Designing a nanobody against an archaeal DsrE family protein

The surface this nanobody covers on its target, a DsrE family protein from Archaea, consists mainly of two helical stretches and the glycine-containing loops that follow them. Acidic side chains lie there alongside hydrophobic ones and exposed backbone.

The target sequence, which may be one domain of the protein, is: MPGALYLLLSGPADAGRALELLRLAESQAGSGDHGVAVLLQGDAVAWLAGGDSDEATGAPLAEAQSTLQVISELGGAVFACSHSLAERGIVPALKVREALAPQRVSQAIARGWQVISG

The starting nanobody is: QVQLQESGGGLVQPGGSLRLSCAASGFDLDDNPLYWVRQAPEKGLEWVSTIIVKFGKIYYKDSVKGRFTVSRDNAKNTLYLQMNSLKPEDAAQYYCARPKGGTYNVLESLYRGQGTQVTVSS

Structure prediction before any mutation:
């Protein structure tokens, strides 16, 4: 069964766009017979930060983190770009796998997976 | 020991209803995603529905959405599938299932029971 890699690029400054992509990823992961991976890259790694940050991002941050946890429980893989984390000094508050983004994208393409970015 | 036992299958006419039961033992329904899957003769397993009790989320295959409803009874550790408006294409052996883990394709590695047969005849 072909799956999809959801390449999340939108951070908390564009929360609406990011949350819509995450909701789509959750819906596909819930199907049970589709492979799902989420890769957070660039500003999107800020979704992995601790929950004591800016009040303006509180509710969207909680939804993003809850959605990522649901995707993981459904068997989806959650990756974070190691360079993006290091550049921003972010220590993930969620269980994620650190990865090189070009390698994950290439692997998805080689498997015949769709790559969906937002 | 993880065990799942399906029951409630039978023969119905198109448009009829059945309620399947899945009695679980060896684990709590709250601790795992649970699936309803089905298999018609000479076909592979087909995903029907997923429930994650921990997060209050239920997902349905598009072709059954609005006709099938998943529910649970935690006191009996039992999952249910209410099937309404049954169609001939719904005829299959139905299983409830729990992932064993360790794979991207959840349907390849499942705990499930022996299943219960649903037959829809004109």
């Amino acid at each position: 069964m072909p799956g999809a890699l959801y390449l999340l690029l939108s951070g908390p400054a564009d929360a609406g766009r990011a949350l819509e992509l995450l909701r789509l990823a959750e819906s596909q992961a819930g199907s049970g017979d589709h492979g799902v991976a989420v890769l957070l890259q660039g500003d999107a790694v800020a979704w992995l930060a601790g929950g004591d940050s800016d009040e303006a991002t509180g509710a969207p941050l909680a939804e993003a983190q809850s959605t990522l946890q649901v995707i993981s429980e459904l068997g989806g893989a959650v990756f974070a770009c190691s360079h993006s984390l290091a550049e921003r000094g972010i220590v993930p508050a969620l269980k994620v796998r650190e990865a090189l983004a070009p390698q994950r994208v290439s692997q998805a393409i080689a498997r015949g997976w769709q790559v969906i970015s937002g | 020991q993880v065990q799942l036992q399906e029951s409630g299958g039978g023969l119905v006419q198109p448009g009829g209803s059945l309620r399947l039961s899945c009695a679980a033992s060896g684990f709590d329904l709250d601790d795992n995603p649970l699936y309803w899957v089905r298999q018609a003769p000479e076909k592979g397993l087909e995903w029907v529905s997923t429930i994650i009790v921990k997060f209050g989320k239920i997902y349905y295959k598009d072709s059954v959405k609005g006709r099938f409803t998943v529910s649970r009874d935690n006191a009996k550790n039992t999952l249910y599938l209410q099937m309404n408006s049954l169609k001939p294409e719904d005829a299959a052996q139905y299983y409830c299932a729990r992932p064993k883990g360790g794979t991207y394709n959840v349907l390849e590695s499942l705990y499930r029971g022996q299943g219960t047969q649903v037959t829809v005849s004109s």

Numbering is sequential along each chain and follows no antibody scheme. All structures and changes in binding described here are computed, and none has been checked by experiment.

At the start, most contacts come from the binder's CDR2 loop. Its Lys54 and Lys57 form salt bridges with target Glu73 and Glu26 respectively, while its Ile52, Phe55 and Tyr59 lie against the helices. Framework residue Trp47 covers the target from Gly30 to Asp33. Each trial mutates the working design, meaning the best binder so far.

What does threonine in place of Ile52 do? The variant ranks lower. Ile52 rests against target Leu74, and with threonine the model finds no reliable pose. A smaller, more polar side chain probably makes a poorer partner for leucine.

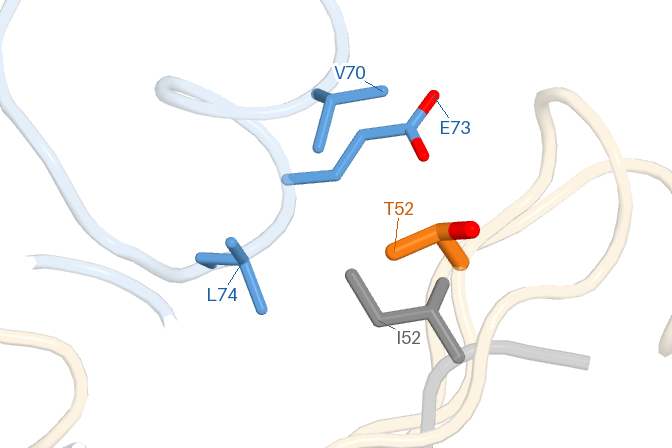
Threonine in place of Ile52, with the old side chain gray, the new one orange, and target Val70, Glu73 and Leu74 blue. Here and below, any dashes link polar atoms that lie close in one sampled model; the text goes by what most predictions agree on, which may be fewer bonds.

How does the binder fare with histidine in place of Tyr59 and valine in place of Tyr104? By the model, it is far less likely to bind. Tyr59 hydrogen-bonds to target Glu26 and also lies against Gly30 and Leu74, while Tyr104, in CDR3, meets target Ala77. Both replacements are smaller and may fall short of these partners, but the pose is uncertain and the trial cannot separate their effects.

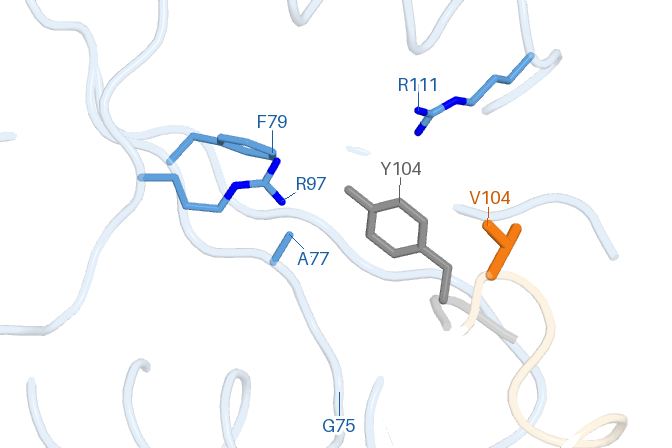
Valine in place of Tyr104, laid onto the earlier pose near target Gly75, Ala77 and Arg97.

What about tyrosine in place of Ile52? The calculation disfavors it. No dependable pose shows what replaces the contact with target Leu74, though the ring may be too bulky for the space. The starting nanobody remains the working design.

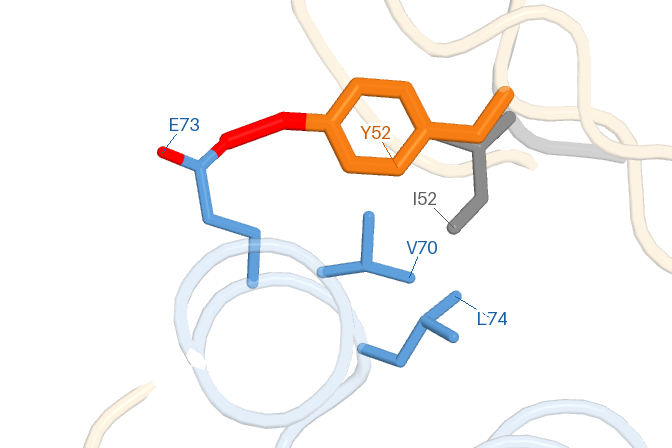
Tyrosine in place of Ile52, beside target Val70, Glu73 and Leu74.

What follows from tyrosine in place of Thr103 together with arginine in place of Asn105? The pair ranks higher, and both mutations are carried forward. Neither original CDR3 residue holds a steady contact. Tyr103 now lies against target Ala77 and Arg97, while Arg105 brushes the target loop from Gly32 to Gly35. The ring plausibly covers more surface, and arginine may suit the charge of target Asp33, but neither mutation can be credited alone.

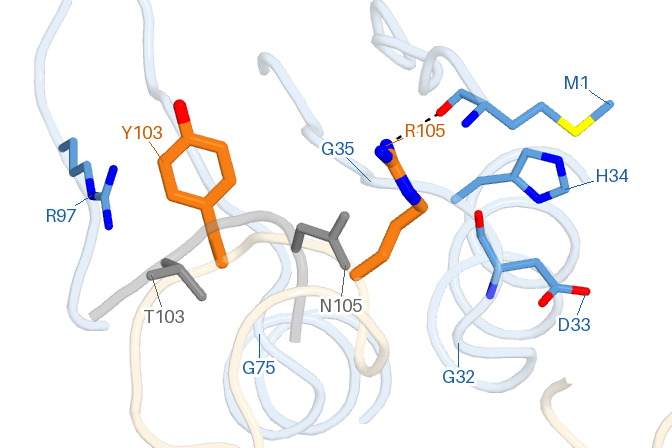
Tyrosine in place of Thr103 and arginine in place of Asn105, with target residues including Gly32, Asp33, His34 and Arg97.

How does the model treat tyrosine in place of Lys57? It ranks the variant far lower. Lys57 lies against target Glu26 and forms a salt bridge with it, which a neutral ring cannot do. The new pose is unresolved, so the lost charge pair is an inferred cause.

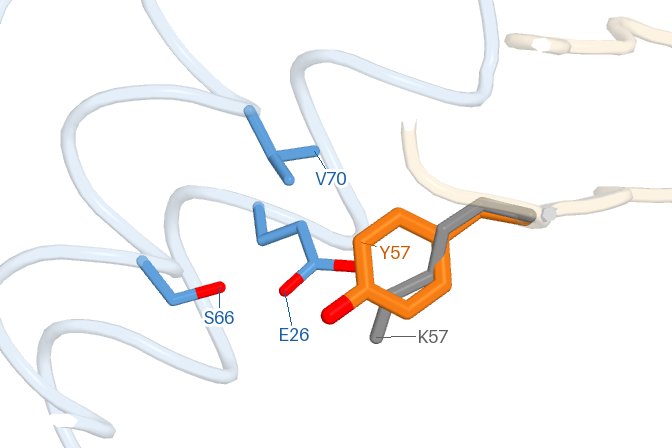
Tyrosine in place of Lys57, laid onto the earlier pose near target Glu26, Ser66 and Val70.

What does leucine in place of Ile52 do? It is expected to enhance affinity, and it joins the working design. Isoleucine meets only target Leu74, whereas leucine reaches Val70 and Glu73 as well. Leucine has the same size but branches farther from the backbone. Taken with threonine and tyrosine, this suggests that the site suits a medium hydrophobic side chain of a particular shape.

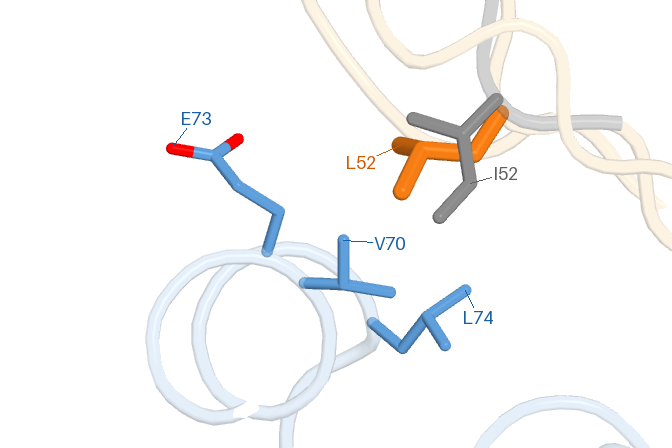
Leucine in place of Ile52, beside target Val70, Glu73 and Leu74.

What happens with glutamate in place of Lys57 and glutamine in place of Gly102? The calculation strongly disfavors the pair. The lysine's salt bridge is no longer possible, and glutamate would probably repel target Glu26. Gly102, in CDR3, only grazes target Gly75, but a side chain there could crowd or reshape the loop. No trustworthy pose is available to test either idea.

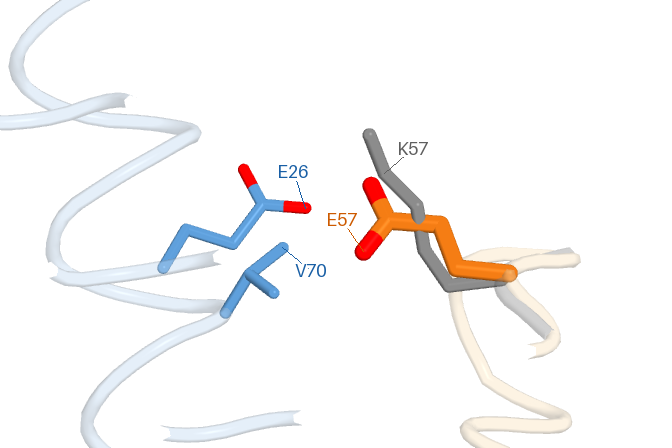
Glutamate in place of Lys57, laid onto the earlier pose near target Glu26 and Val70.

And with isoleucine in place of Tyr35 and serine in place of Lys57? This variant ranks far lower. The binder's Tyr35, in CDR1, has only a glancing contact with target Leu74, while serine lacks the length and charge that let Lys57 pair with target Glu26. The model cannot place the variant reliably. Loss of the salt bridge fits all three replacements of Lys57, although the mutation at 35 may contribute here.

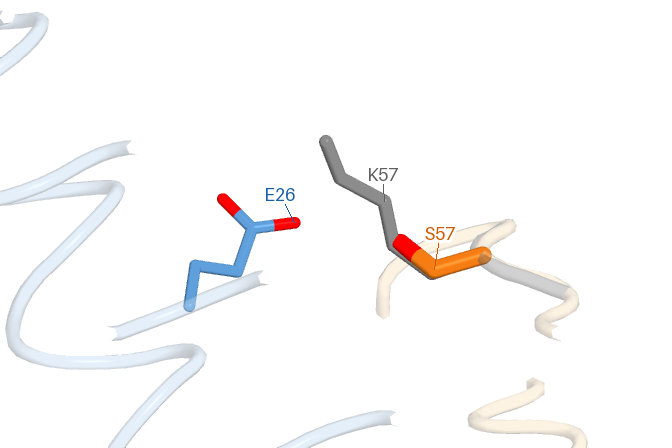
Serine in place of Lys57, laid onto the earlier pose near target Glu26.

What is the effect of serine in place of Tyr104? It is expected to reduce affinity greatly. In the current working design, Tyr104 sits against target Arg111 and Trp113, and with serine no clear pose emerges. Serine keeps a hydroxyl, so the ring's surface and reach are probably what is missed.

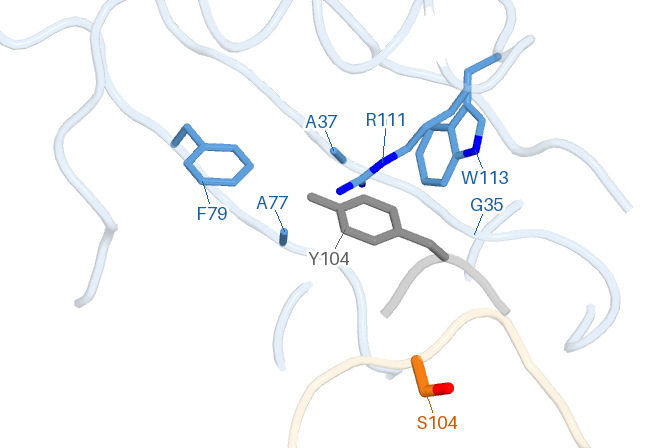
Serine in place of Tyr104, laid onto the earlier pose near target Ala77, Arg111 and Trp113.

How do threonine in place of Tyr104 and glycine in place of Val106 fare together? The variant ranks about the same, and the working design stays as it is. Position 104 trades target Arg111 and Trp113 for faint contacts with Gly32, Leu74 and Gly75. Val106, in CDR3, rests on target Gly32 and Asp33, whereas glycine only skims Gly32. The binder's Trp47 also loses target Asp33. These thinner contacts do not explain why the ranking holds.

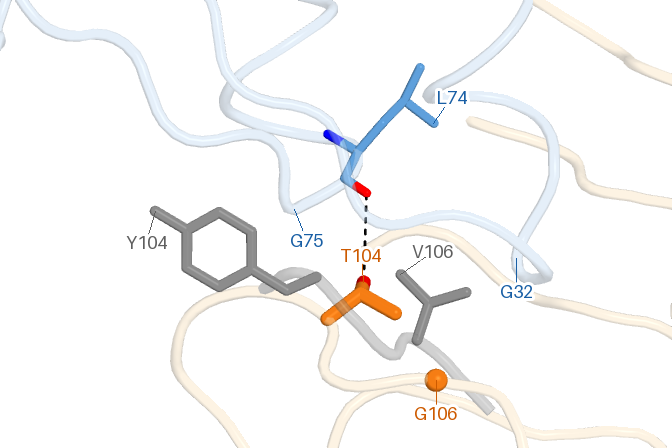
Threonine in place of Tyr104 and glycine in place of Val106, with the old binder laid onto the new pose near target Gly32, Leu74 and Gly75.

What does lysine in place of Tyr59 do? By the model, it makes the nanobody far less likely to bind. Tyrosine both hydrogen-bonds to target Glu26 and covers Gly30 and Leu74. Lysine could in principle pair with the glutamate, but it yields no settled pose, suggesting that a flexible charged chain cannot stand in for the flat ring and its hydroxyl.

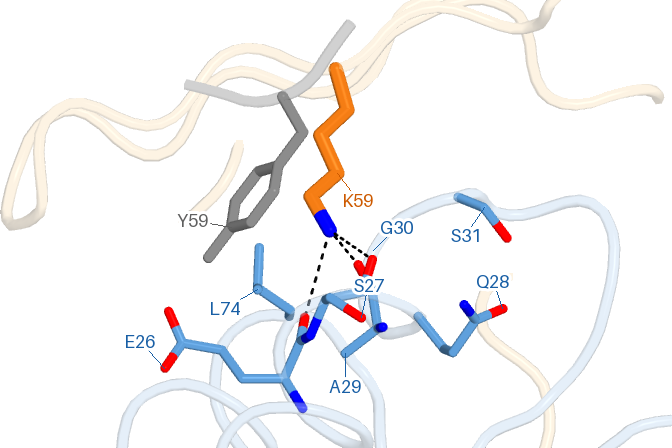
Lysine in place of Tyr59, with target residues including Glu26, Gly30 and Leu74.

How about serine in place of Thr50? The calculation strongly disfavors it. Thr50, in CDR2, hydrogen-bonds to the backbone of target Gly30. Serine has a hydroxyl too, yet the variant cannot be placed with confidence. Threonine's extra methyl group may orient that hydroxyl or support neighboring side chains.

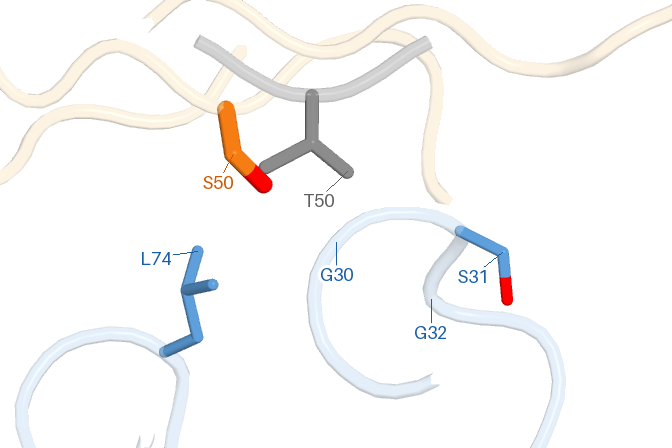
Serine in place of Thr50, near target Gly30, Ser31, Gly32 and Leu74.

What comes of valine in place of Phe55 and arginine in place of Tyr59? A large reduction in affinity is predicted. Phe55 spreads over target Gln69, Val70 and Glu73, and Tyr59 spans target Glu26, Gly30 and Leu74. Removing both rings probably strips much of the cover from the helices, but the pose is unreliable and each mutation's share is unknown.

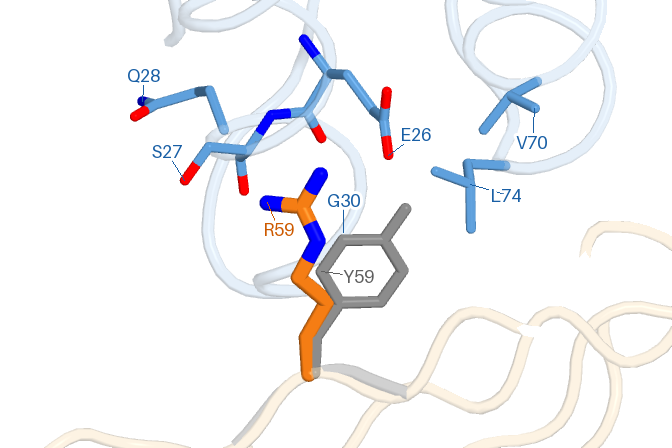
Arginine in place of Tyr59, laid onto the earlier pose near target Glu26, Gly30 and Leu74.

What does glycine in place of Val106 do by itself? The variant ranks far higher and becomes the working design. Position 106 gives up its hold on target Gly32 and Asp33 and merely brushes Met1. Meanwhile, the binder's Tyr104 leaves target Arg111 and Trp113, settles against Gly32 and Gly75, and hydrogen-bonds to the Gly32 backbone. Glycine seems to supply the room or flexibility for this move. The earlier trial that combined it with threonine at 104 brings no gain, which suggests that losing the tyrosine cancels the benefit.

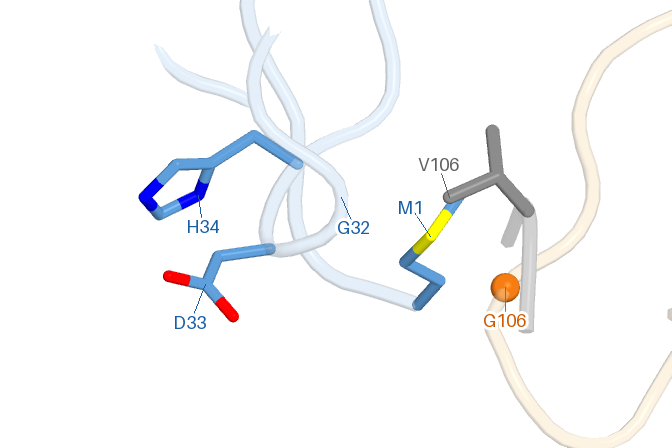
Glycine in place of Val106, near target Met1, Gly32, Asp33 and His34.

How does methionine in place of Tyr104 fare? By the model, this variant is much less likely to bind. Tyr104 lies against target Met1, Gly32 and Gly75, with hydrogen bonds to the backbone of both glycines, while methionine finds no lasting contact. The binder's Trp47 gains contacts with target Gly30 and Ser31, but its Leu52 and Leu107 lose target Val70 and Gly32 respectively, and its Tyr103 loses a hydrogen bond to target Arg97. Hydrophobic bulk alone appears insufficient to hold the arrangement.

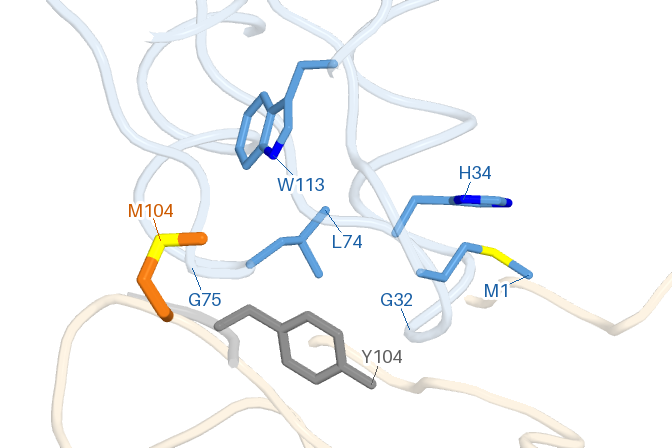
Methionine in place of Tyr104, with target residues including Met1, Gly32 and Gly75.

What about glycine in place of Tyr104? It ranks far lower, leaving the working design unchanged. The tyrosine's close contacts and both hydrogen bonds give way to light touches on target Gly35, Gly75 and Trp113. The binder's Trp47 gains a hydrogen bond to the backbone of target Ser31, but its Leu52 again loses target Val70. Added flexibility apparently cannot make up for the ring.

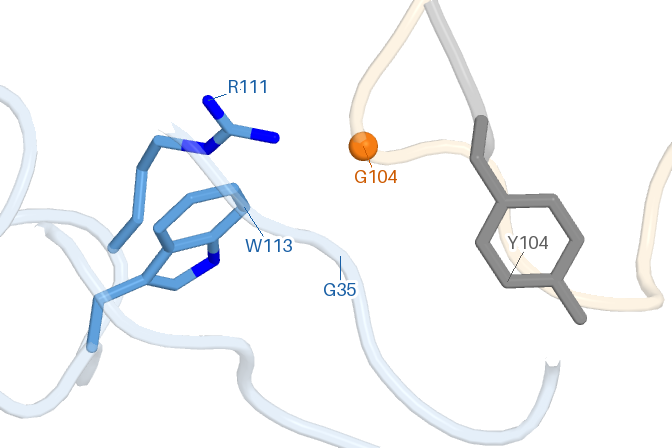
Glycine in place of Tyr104, with the old binder laid onto the new pose near target Gly35, Arg111 and Trp113.

The best design overall carries leucine in place of Ile52, tyrosine in place of Thr103, arginine in place of Asn105 and glycine in place of Val106. It ranks far higher than the start, and its interface is predicted with confidence.

Its sequence is: QVQLQESGGGLVQPGGSLRLSCAASGFDLDDNPLYWVRQAPEKGLEWVSTILVKFGKIYYKDSVKGRFTVSRDNAKNTLYLQMNSLKPEDAAQYYCARPKGGYYRGLESLYRGQGTQVTVSS

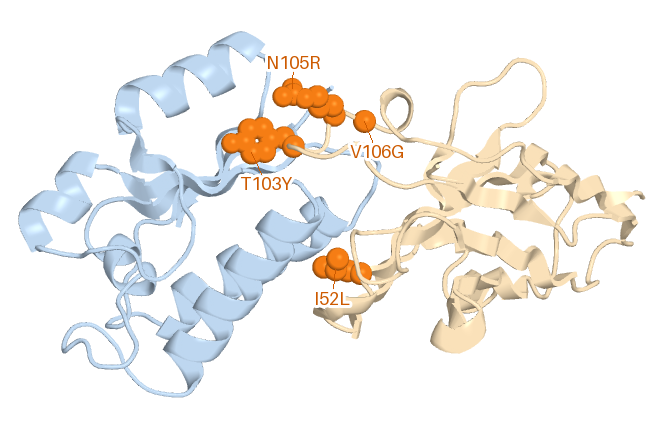
The whole final complex, with the target pale blue, the binder pale orange and the side chains that differ from the start as orange spheres.

Against the target's helices, the predictions favor a closely fitted CDR2. That means a positive charge at 57 for target Glu26, a tyrosine at 59 that hydrogen-bonds to the same glutamate while covering target Gly30 and Leu74, and a threonine at 50 for the Gly30 backbone. At 52 they favor leucine, against target Val70, Glu73 and Leu74. The binder's Pro33, Trp47, Lys54, Phe55 and Leu107 also line the modelled interface, though none is tested alone.

In CDR3, the predictions favor tyrosine at 104 against the target's loop glycines, with glycine at 106 apparently making way for it. Tyr103, which meets target Ala77 and Arg97, is favored together with Arg105. The calculations argue against removing the charge at 57, giving up the tyrosine at 59 or 104, putting a small polar or large aromatic residue at 52, and even trimming Thr50 to serine.